# Designing a minibinder against an MmcQ-like protein

The target is an MmcQ-like protein from Alphaproteobacteria, and the sequence used here may be a single domain of it.

Target sequence: MPEAKEDYPFGPDVQVFKIKDKLFAILTKRQGTHRINLKCHPEEALILREIFKDVIPGYHMNKMHWNTVILNNSIPDEEIKRMIDRSYCLVVKKLKKKIREVLEIKHGHKKVFNSFSSPWV

The binder is an 80-residue helical miniprotein with this starting sequence: MYERFKELYARNRGKLSREHQALFQPFMLDMDDGDYSEEESRQIMIDHAEERIADLEAAGNPAYASIIAELRQMLAELKQ

A model of the two together, with the target as the first chain:
Amino acid sequence: MPEAKEDYPFGPDVQVFKIKDKLFAILTKRQGTHRINLKCHPEEALILREIFKDVIPGYHMNKMHWNTVILNNSIPDEEIKRMIDRSYCLVVKKLKKKIREVLEIKHGHKKVFNSFSSPWV
Amino acid sequence: MYERFKELYARNRGKLSREHQALFQPFMLDMDDGDYSEEESRQIMIDHAEERIADLEAAGNPAYASIIAELRQMLAELKQ
């Protein structure tokens, strides 16, 4: 993810991922299992929760715009990567136009806007 | 009201186990980052308070009693 930054503002058990200071992912460990909170289009979020038992409403977060994905190997890695990419793109889409343009110039349209054609971004 | 949740956590962080500290943190990250309407913020705070009360009660730790009581007070104010 171009210019994605990680941070541990609350210690090693909560890892935060931002693009231009905007949150797009939170990785946590709970009871021996990793969980990732990701932004998601509200309609897609409901669909994913129906498809995948291990996708639940954003735990400890806004439940309309966030999902929690329990990382216990039940969901294919490719699907998780797509969810992460869509979360990143949702955040990038809401950045100011000038900031998006700088990202595109530095990293290329395809790398920054990979999921923009998705109906869920 | 969100500032009260942040102050509650800051005052009580030392009483909370690391596991229970982690339960507050996504809420604060979401609220600090999110550009939510007043109504959206209110619902997020209600959900947070309810979830944290349940988590802390399940721990059965008497040291959490004052934290739980304060969360209940704030939840009642949010639901008015």

The site on the target combines strands and loops. The strands contribute Val16, Lys22, Leu23, Ile26, Arg30, Lys39 and Trp66, among others. Around them lie a loop bearing Phe10, Asp13 and Val14, and another running from Tyr59 to His65.

All structures here are computed, and every reported effect rests on a prediction about the interface, with nothing measured. Mutations are always in the binder. Each design is made from, and compared with, the best one so far, called the reference. The first reference is the starting sequence, which has no reliably modelled position on the target.

## Helix 2 of the binder

The first design, Leu29→Phe/Asp30→Glu, changes neighbouring residues in helix 2, neither of which has contacts that can yet be assigned. The result is a loss of predicted binding relative to the reference. The new side chains are larger but keep the hydrophobic and acidic character of the old ones. The binder's placement remains uncertain, so there is no structural explanation, and the starting sequence is retained.

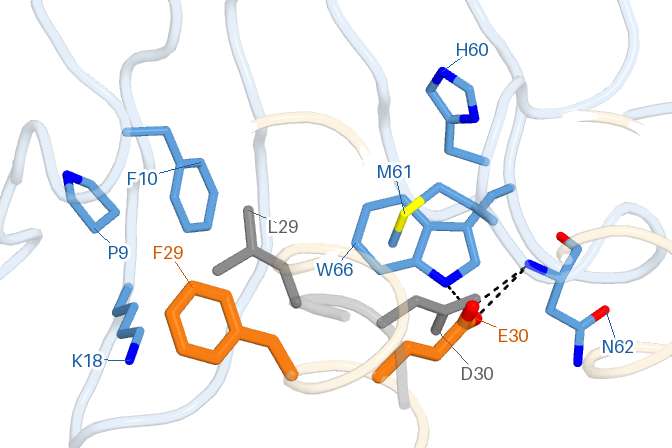
Leu29→Phe/Asp30→Glu near the target's Phe10, Met61 and Trp66, with old side chains in gray, new ones in orange and target residues in blue. The close-ups each come from a single predicted structure, whose polar contacts are dashed; some don't hold up in repeat predictions, and the text doesn't count them.

Leu23→Gly removes a side chain from the same helix, again with no known contacts. For this binder, the mutation is predicted to help binding greatly. The complex now takes a defined arrangement, although the binder's Gly23 only grazes the target's His60. Since glycine offers almost no surface of its own, the leucine may have been keeping the helix from settling against the target. This design becomes the reference.

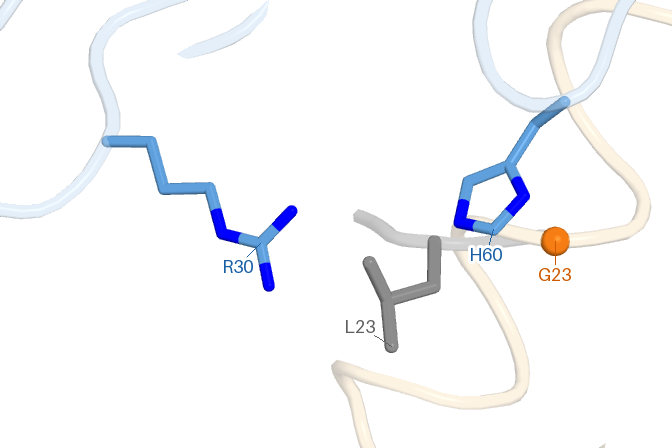
Leu23→Gly with the target's Arg30 and His60.

Asp30→Leu replaces a residue that rests against the target's Met61 and Trp66 and hydrogen-bonds to the tryptophan. It would seem that this leaves predicted affinity much lower. Leucine still meets both residues and also touches the target's Asn62, but it cannot form the hydrogen bond. The binder's Tyr36 also loses its hydrogen bond to Asn62 and its contact with His65. Hydrophobic contact, including some gained elsewhere, apparently cannot replace the polar pairing here, and Asp30 stays.

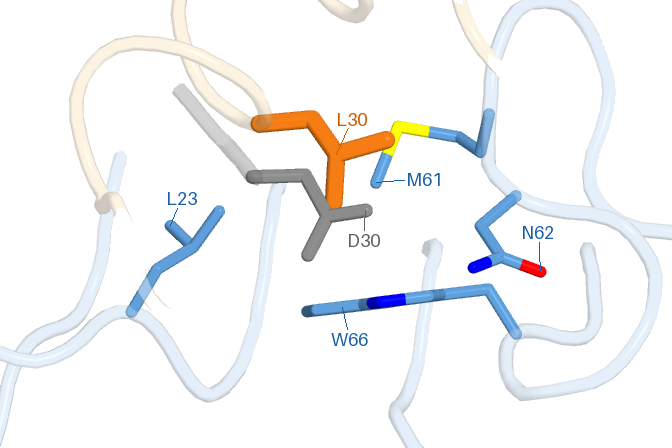
Asp30→Leu with the target's Met61, Asn62 and Trp66.

## Helices 2 and 3, from the target's Phe10 to Lys63

In Gln25→Met/Glu51→Gln, the original glutamine lies against the target's Phe10, while the glutamate, in helix 3, forms a salt bridge with the target's Lys63. Judged against the reference, the variant's modelled hold on the target is far looser. The binder no longer has a dependable placement. Glutamine keeps the shape of glutamate without its charge, so loss of the salt bridge is a plausible cause, though the methionine may contribute. Neither mutation is kept.

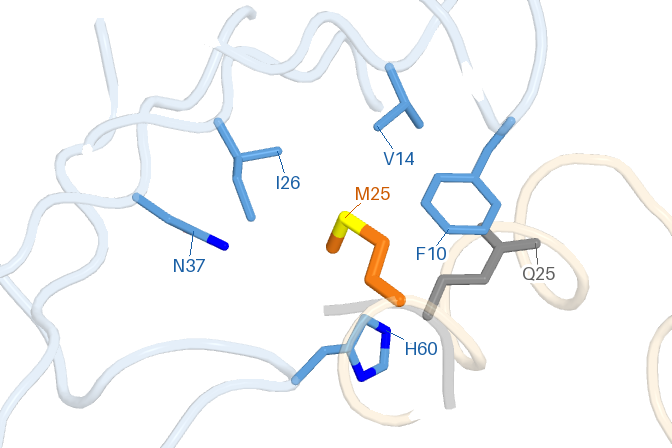
Gln25→Met with the target's Phe10, Val14 and Ile26.

Phe27→Tyr/Glu51→Met alters a ring that only brushes the target's His60, along with the same partner of Lys63. Following these mutations, the complex is predicted to be much less stable. Its arrangement again becomes uncertain. Methionine cannot pair with a lysine's charge, which points to position 51, but the effect of the tyrosine's added hydroxyl cannot be separated. The reference stands.

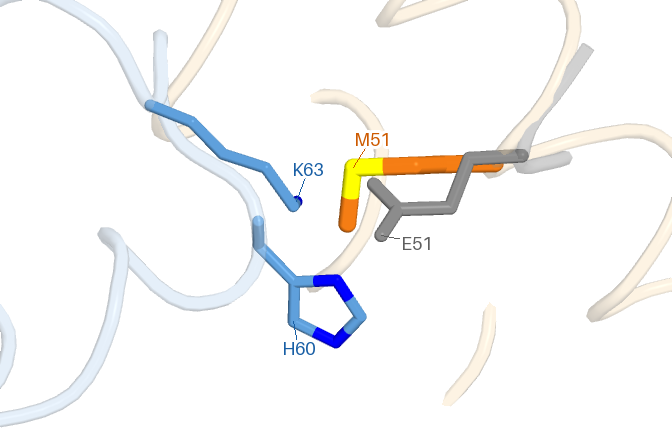
Glu51→Met with the target's His60 and Lys63.

Phe27→Val/Leu29→Met shrinks the ring beside the target's His60 and replaces a leucine that sits on a hydrophobic patch formed by the target's Phe10, Val16 and Ile26. Predicted binding falls short of the reference. Val27 touches the target's Met61, while Met29 keeps Phe10 and Val16 but trades Ile26 for the target's Lys18 and Leu23. The binder's Pro26 comes away from His60 and Met61. Flexible methionine may fill the patch less snugly than branched leucine, or the smaller valine may reseat the helix. Both are discarded.

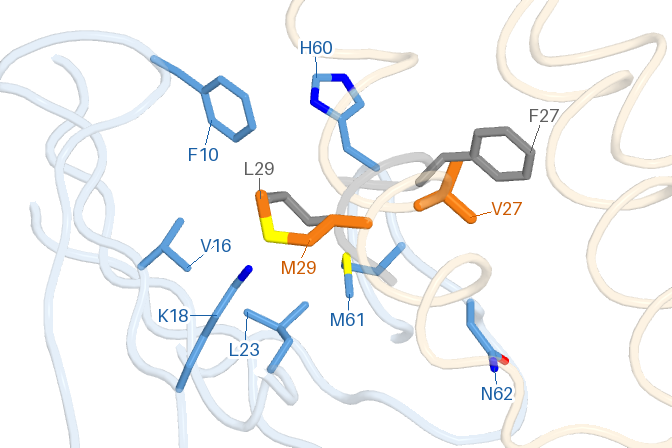
Phe27→Val/Leu29→Met with the target's Phe10, Val16, Leu23, His60 and Met61.

Asp30→Asn/Glu51→Lys changes the acids that engage the target's Trp66 and Lys63, respectively. Together the mutations are expected to hinder binding severely. No trustworthy arrangement of the complex emerges. Asparagine can still accept a hydrogen bond, though less strongly than aspartate, and the new lysine would bring like charges together at Lys63. Either could be responsible, and both acids are retained.

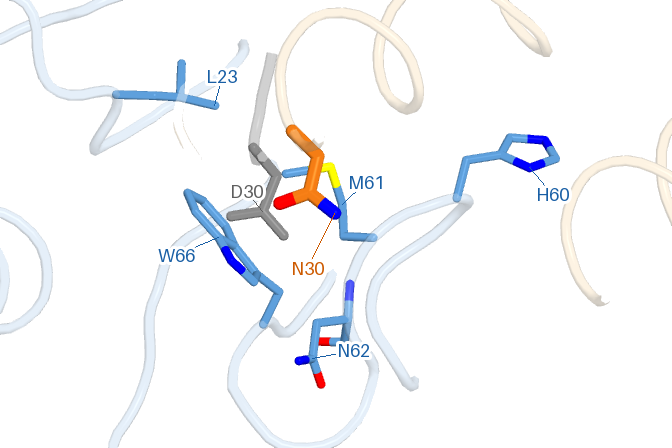
Asp30→Asn with the target's Met61, Asn62 and Trp66.

Glu51→Arg changes only the residue that pairs with the target's Lys63. Affinity, as computed, ends up much lower. Arginine hydrogen-bonds to the backbone of the target's Met61, but the salt bridge is gone. This design isolates position 51 and agrees with the glutamine, methionine and lysine variants, suggesting that the negative charge is what matters. Glu51 stays.

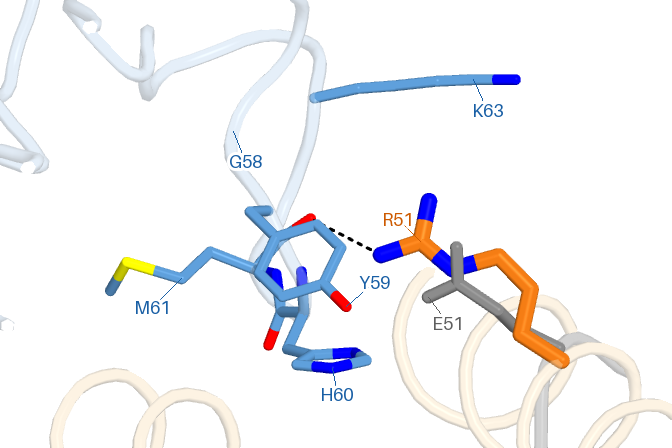
Glu51→Arg with the target's His60, Met61 and Lys63.

## Around the target's His60 and Met61

Pro26→Val/Ile44→Val replaces a helix 2 proline that contacts the target's His60 and Met61, and a helix 3 isoleucine that contacts Asn62. Compared with the reference, the predicted hold is far firmer. Val26 keeps Met61 and Val44 keeps Asn62. Along helix 2, the binder's Glu19 now reaches the target's Arg30 and the backbone of Gln31, and its Gln25 reaches Val14, although Tyr36 and Asp30 give up some contacts.

Proline lacks the backbone NH needed for helical hydrogen bonding, so replacing it may let the helix lie better along the target. The trimming of position 44 could also contribute, and both valines enter the new reference.

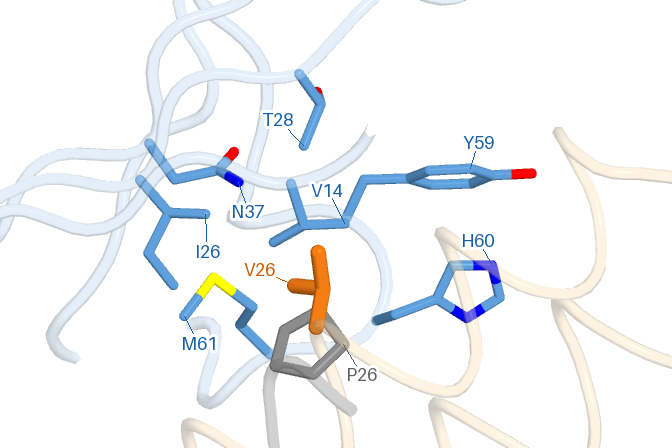
Pro26→Val with the target's Ile26, Thr28, His60 and Met61.

In Gln25→Arg/Phe27→Ile, the glutamine spans the target's Phe10 and Val14, and the phenylalanine is at the edge of His60. The resulting complex is modelled as much less stable. Ile27 makes fuller contact with His60, but Arg25 keeps only Phe10. The binder's Val26 moves from Met61 to His60, its Met28 leaves Phe10, and its Glu19 loses the hydrogen bond to Gln31. These shifts suggest a less favorable seating of helix 2, which either mutation could cause. The reference is unchanged.

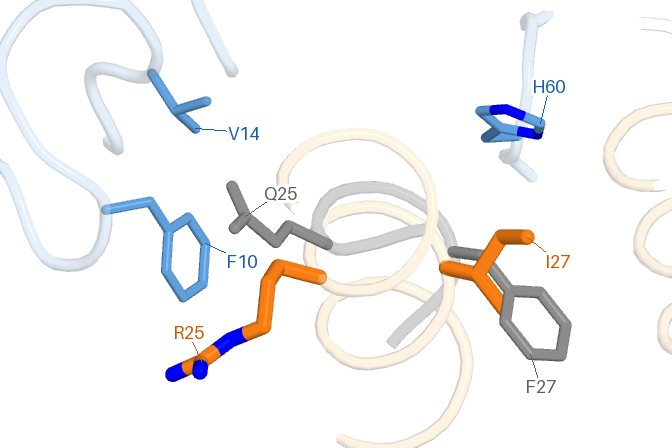
Gln25→Arg/Phe27→Ile with the target's Phe10, Val14 and His60.

His48→Thr/Arg52→Met acts on helix 3, where the histidine touches and hydrogen-bonds to the target's His60 and the arginine only skims it. The outcome is a gain in predicted binding over the reference. Thr48 and Met52 both lie against His60, whose hydrogen bond now comes from the binder's Glu51. The binder's Val44 also gains Met61, and its Arg18 settles against Asp13. A smaller residue at 48 and an uncharged one at 52 may accommodate the imidazole ring better. The pair is carried forward, with the credit undivided.

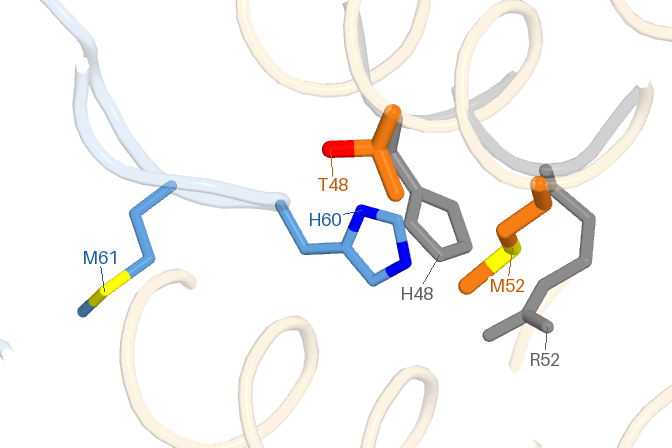
His48→Thr/Arg52→Met with the target's His60 and Met61.

## The rim and the hydrophobic patch

Arg18→Gln/Tyr36→Trp changes a helix 2 arginine that forms a salt bridge with the target's Asp13, and a loop tyrosine that rests on Asn62. The pair is predicted to be roughly binding-neutral. Gln18 hydrogen-bonds to Asp13 and Trp36 extends to the target's His65, while the binder's Asp33 loses its salt bridge to Lys22. These outer contacts may be interchangeable, or small gains and losses may cancel. The reference is kept.

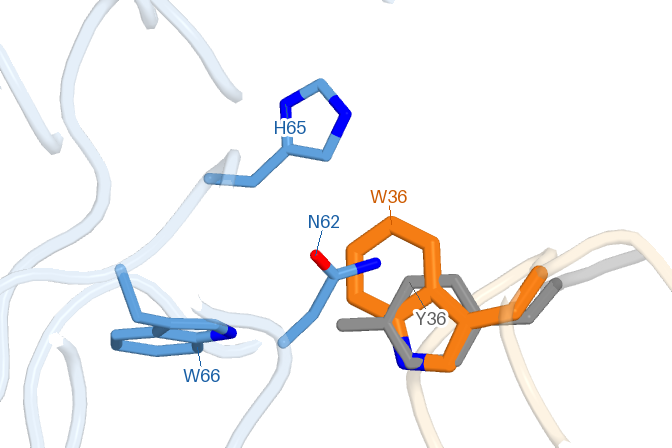
Tyr36→Trp with the target's Asn62, His65 and Trp66.

Leu29→Asp/Asp47→Trp replaces the leucine on the target's Phe10, Val16 and Ile26, and a helix 3 aspartate lying against Lys63. It would seem that predicted affinity is left far lower. The binder shifts position, leaving Asp29 in only faint contact with the target's Asp21, Lys22 and Leu23, while Trp47 meets Asn62 and Lys63. Burying a charge on a hydrophobic patch is costly and probably drives the shift, although the bulky tryptophan may share the blame. Neither is adopted.

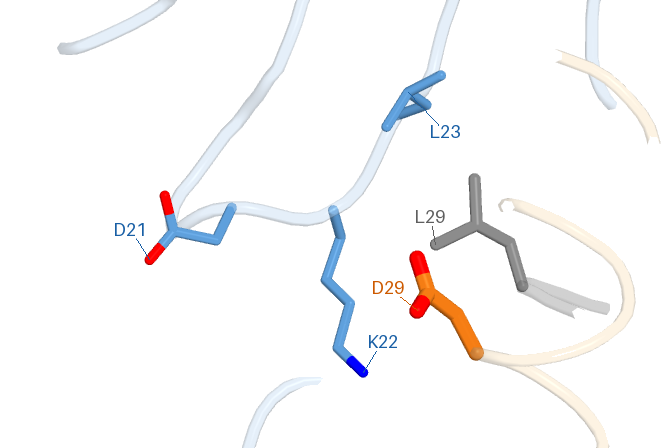
Leu29→Asp with the target's Asp21, Lys22 and Leu23, the old binder being laid onto the new pose.

Asp47→Asn changes that same neighbour of the target's Lys63 alone. The modelled hold is neither appreciably firmer nor looser. Asparagine keeps the contact, so charge at position 47 appears dispensable, in contrast to position 51. With no gain, Asp47 remains.

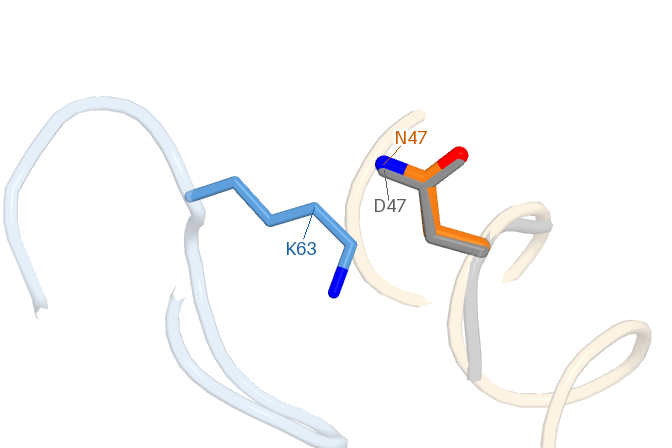
Asp47→Asn with the target's Lys63.

Leu29→Gly/Asp47→Phe returns to the residues on the target's hydrophobic patch and beside its Lys63. After these mutations, the computed complex is much less stable. Phe47 still touches Lys63, but Gly29 leaves the patch uncovered and only brushes the target's Leu23. The binder's Met28 also loses Phe10, and its Asp33 loses the salt bridge to Lys39. Lost hydrophobic burial is the likeliest reason, although this design, too, puts an aromatic ring at 47. The reference holds.

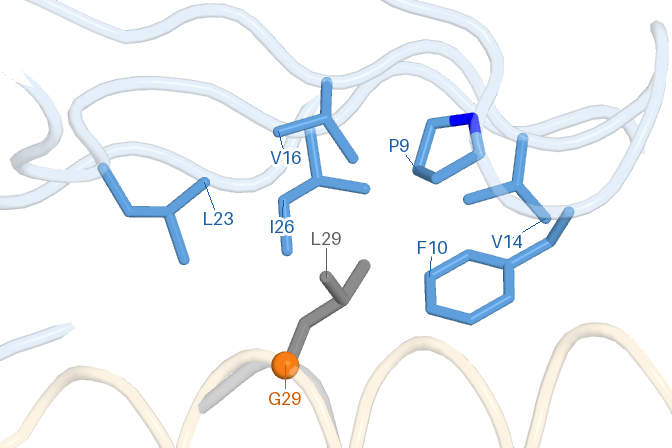
Leu29→Gly with the target's Phe10, Val16, Leu23 and Ile26.

Asp33→Phe replaces a helix 2 residue that forms salt bridges with the target's Lys22 and Lys39, touches its Leu23, and hydrogen-bonds to Lys22 and Leu23. The result is approximate parity in predicted binding. Phenylalanine retains only the contact with Leu23, while the binder's Tyr36 gains a hydrogen bond to Trp66. Salt bridges open to water can be worth little, which may be why so rich a network is replaceable. Asp33 stays.

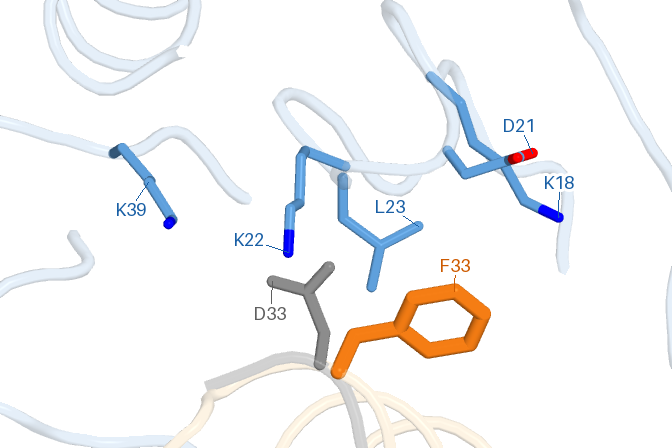
Asp33→Phe with the target's Lys22, Leu23 and Lys39.

Arg18→Lys/Val26→Ile changes the partner of the target's Asp13 and the valine against its Met61. For this binder, the pair is expected to make little difference to binding. Lys18 is left at the fringe of Asp13, while the binder's Ile26 keeps Met61 and adds the target's Ile26 and Thr28. Added hydrophobic contact may offset the lost salt bridge, or neither may matter much. The reference is retained.

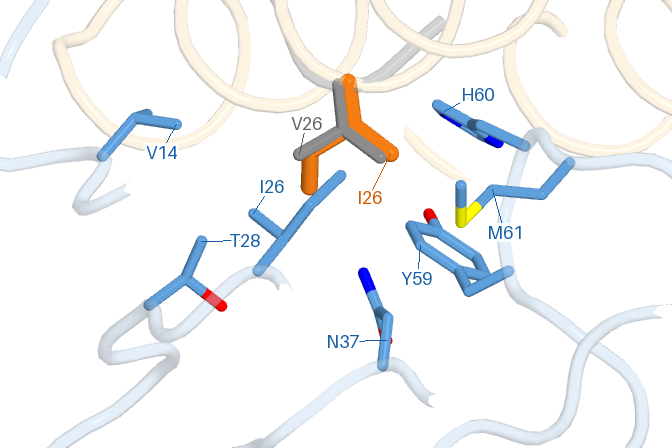
Val26→Ile with the target's Ile26, Thr28 and Met61.

## The whole interface

The best design carries Leu23→Gly/Pro26→Val/Ile44→Val/His48→Thr/Arg52→Met. It is predicted to bind far better than the starting sequence, with a confidently modelled interface.

Final sequence: MYERFKELYARNRGKLSREHQAGFQVFMLDMDDGDYSEEESRQVMIDTAEEMIADLEAAGNPAYASIIAELRQMLAELKQ

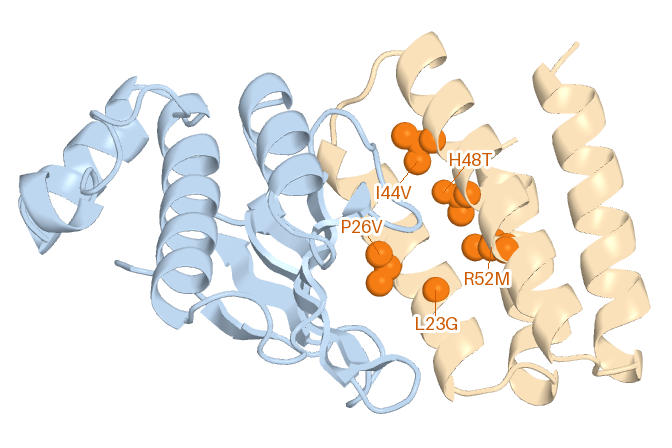
The final complex, with the target in pale blue, the binder in pale orange and side chains that differ from the start as orange spheres.

The predictions favor a binder that covers the target's hydrophobic patch with one helix and flanks the loop from Tyr59 to Lys63 with two. The clearest preferences, each supported by a single mutation, are for glycine over leucine at binder position 23, aspartate at 30 to hydrogen-bond with the target's Trp66, and glutamate at 51 to pair with its Lys63.

Paired mutations support leucine at binder position 29, on the target's Phe10, Val16 and Ile26. They also favor valine or isoleucine at 26 against Met61, valine at 44 against Met61 and Asn62, and threonine at 48 with methionine at 52 around His60. The binder's Gln25 and Phe27 are best kept, since every design changing them fares worse, though always with a second mutation. Binder positions 18, 33 and 36 appear more tolerant, and 47 accepts asparagine.

The predictions argue against neutralizing or reversing the charge at binder position 51, making 30 hydrophobic, or restoring leucine at 23. With less certainty, they disfavor proline at 26, a charge or a missing side chain at 29, and large aromatic residues at 47.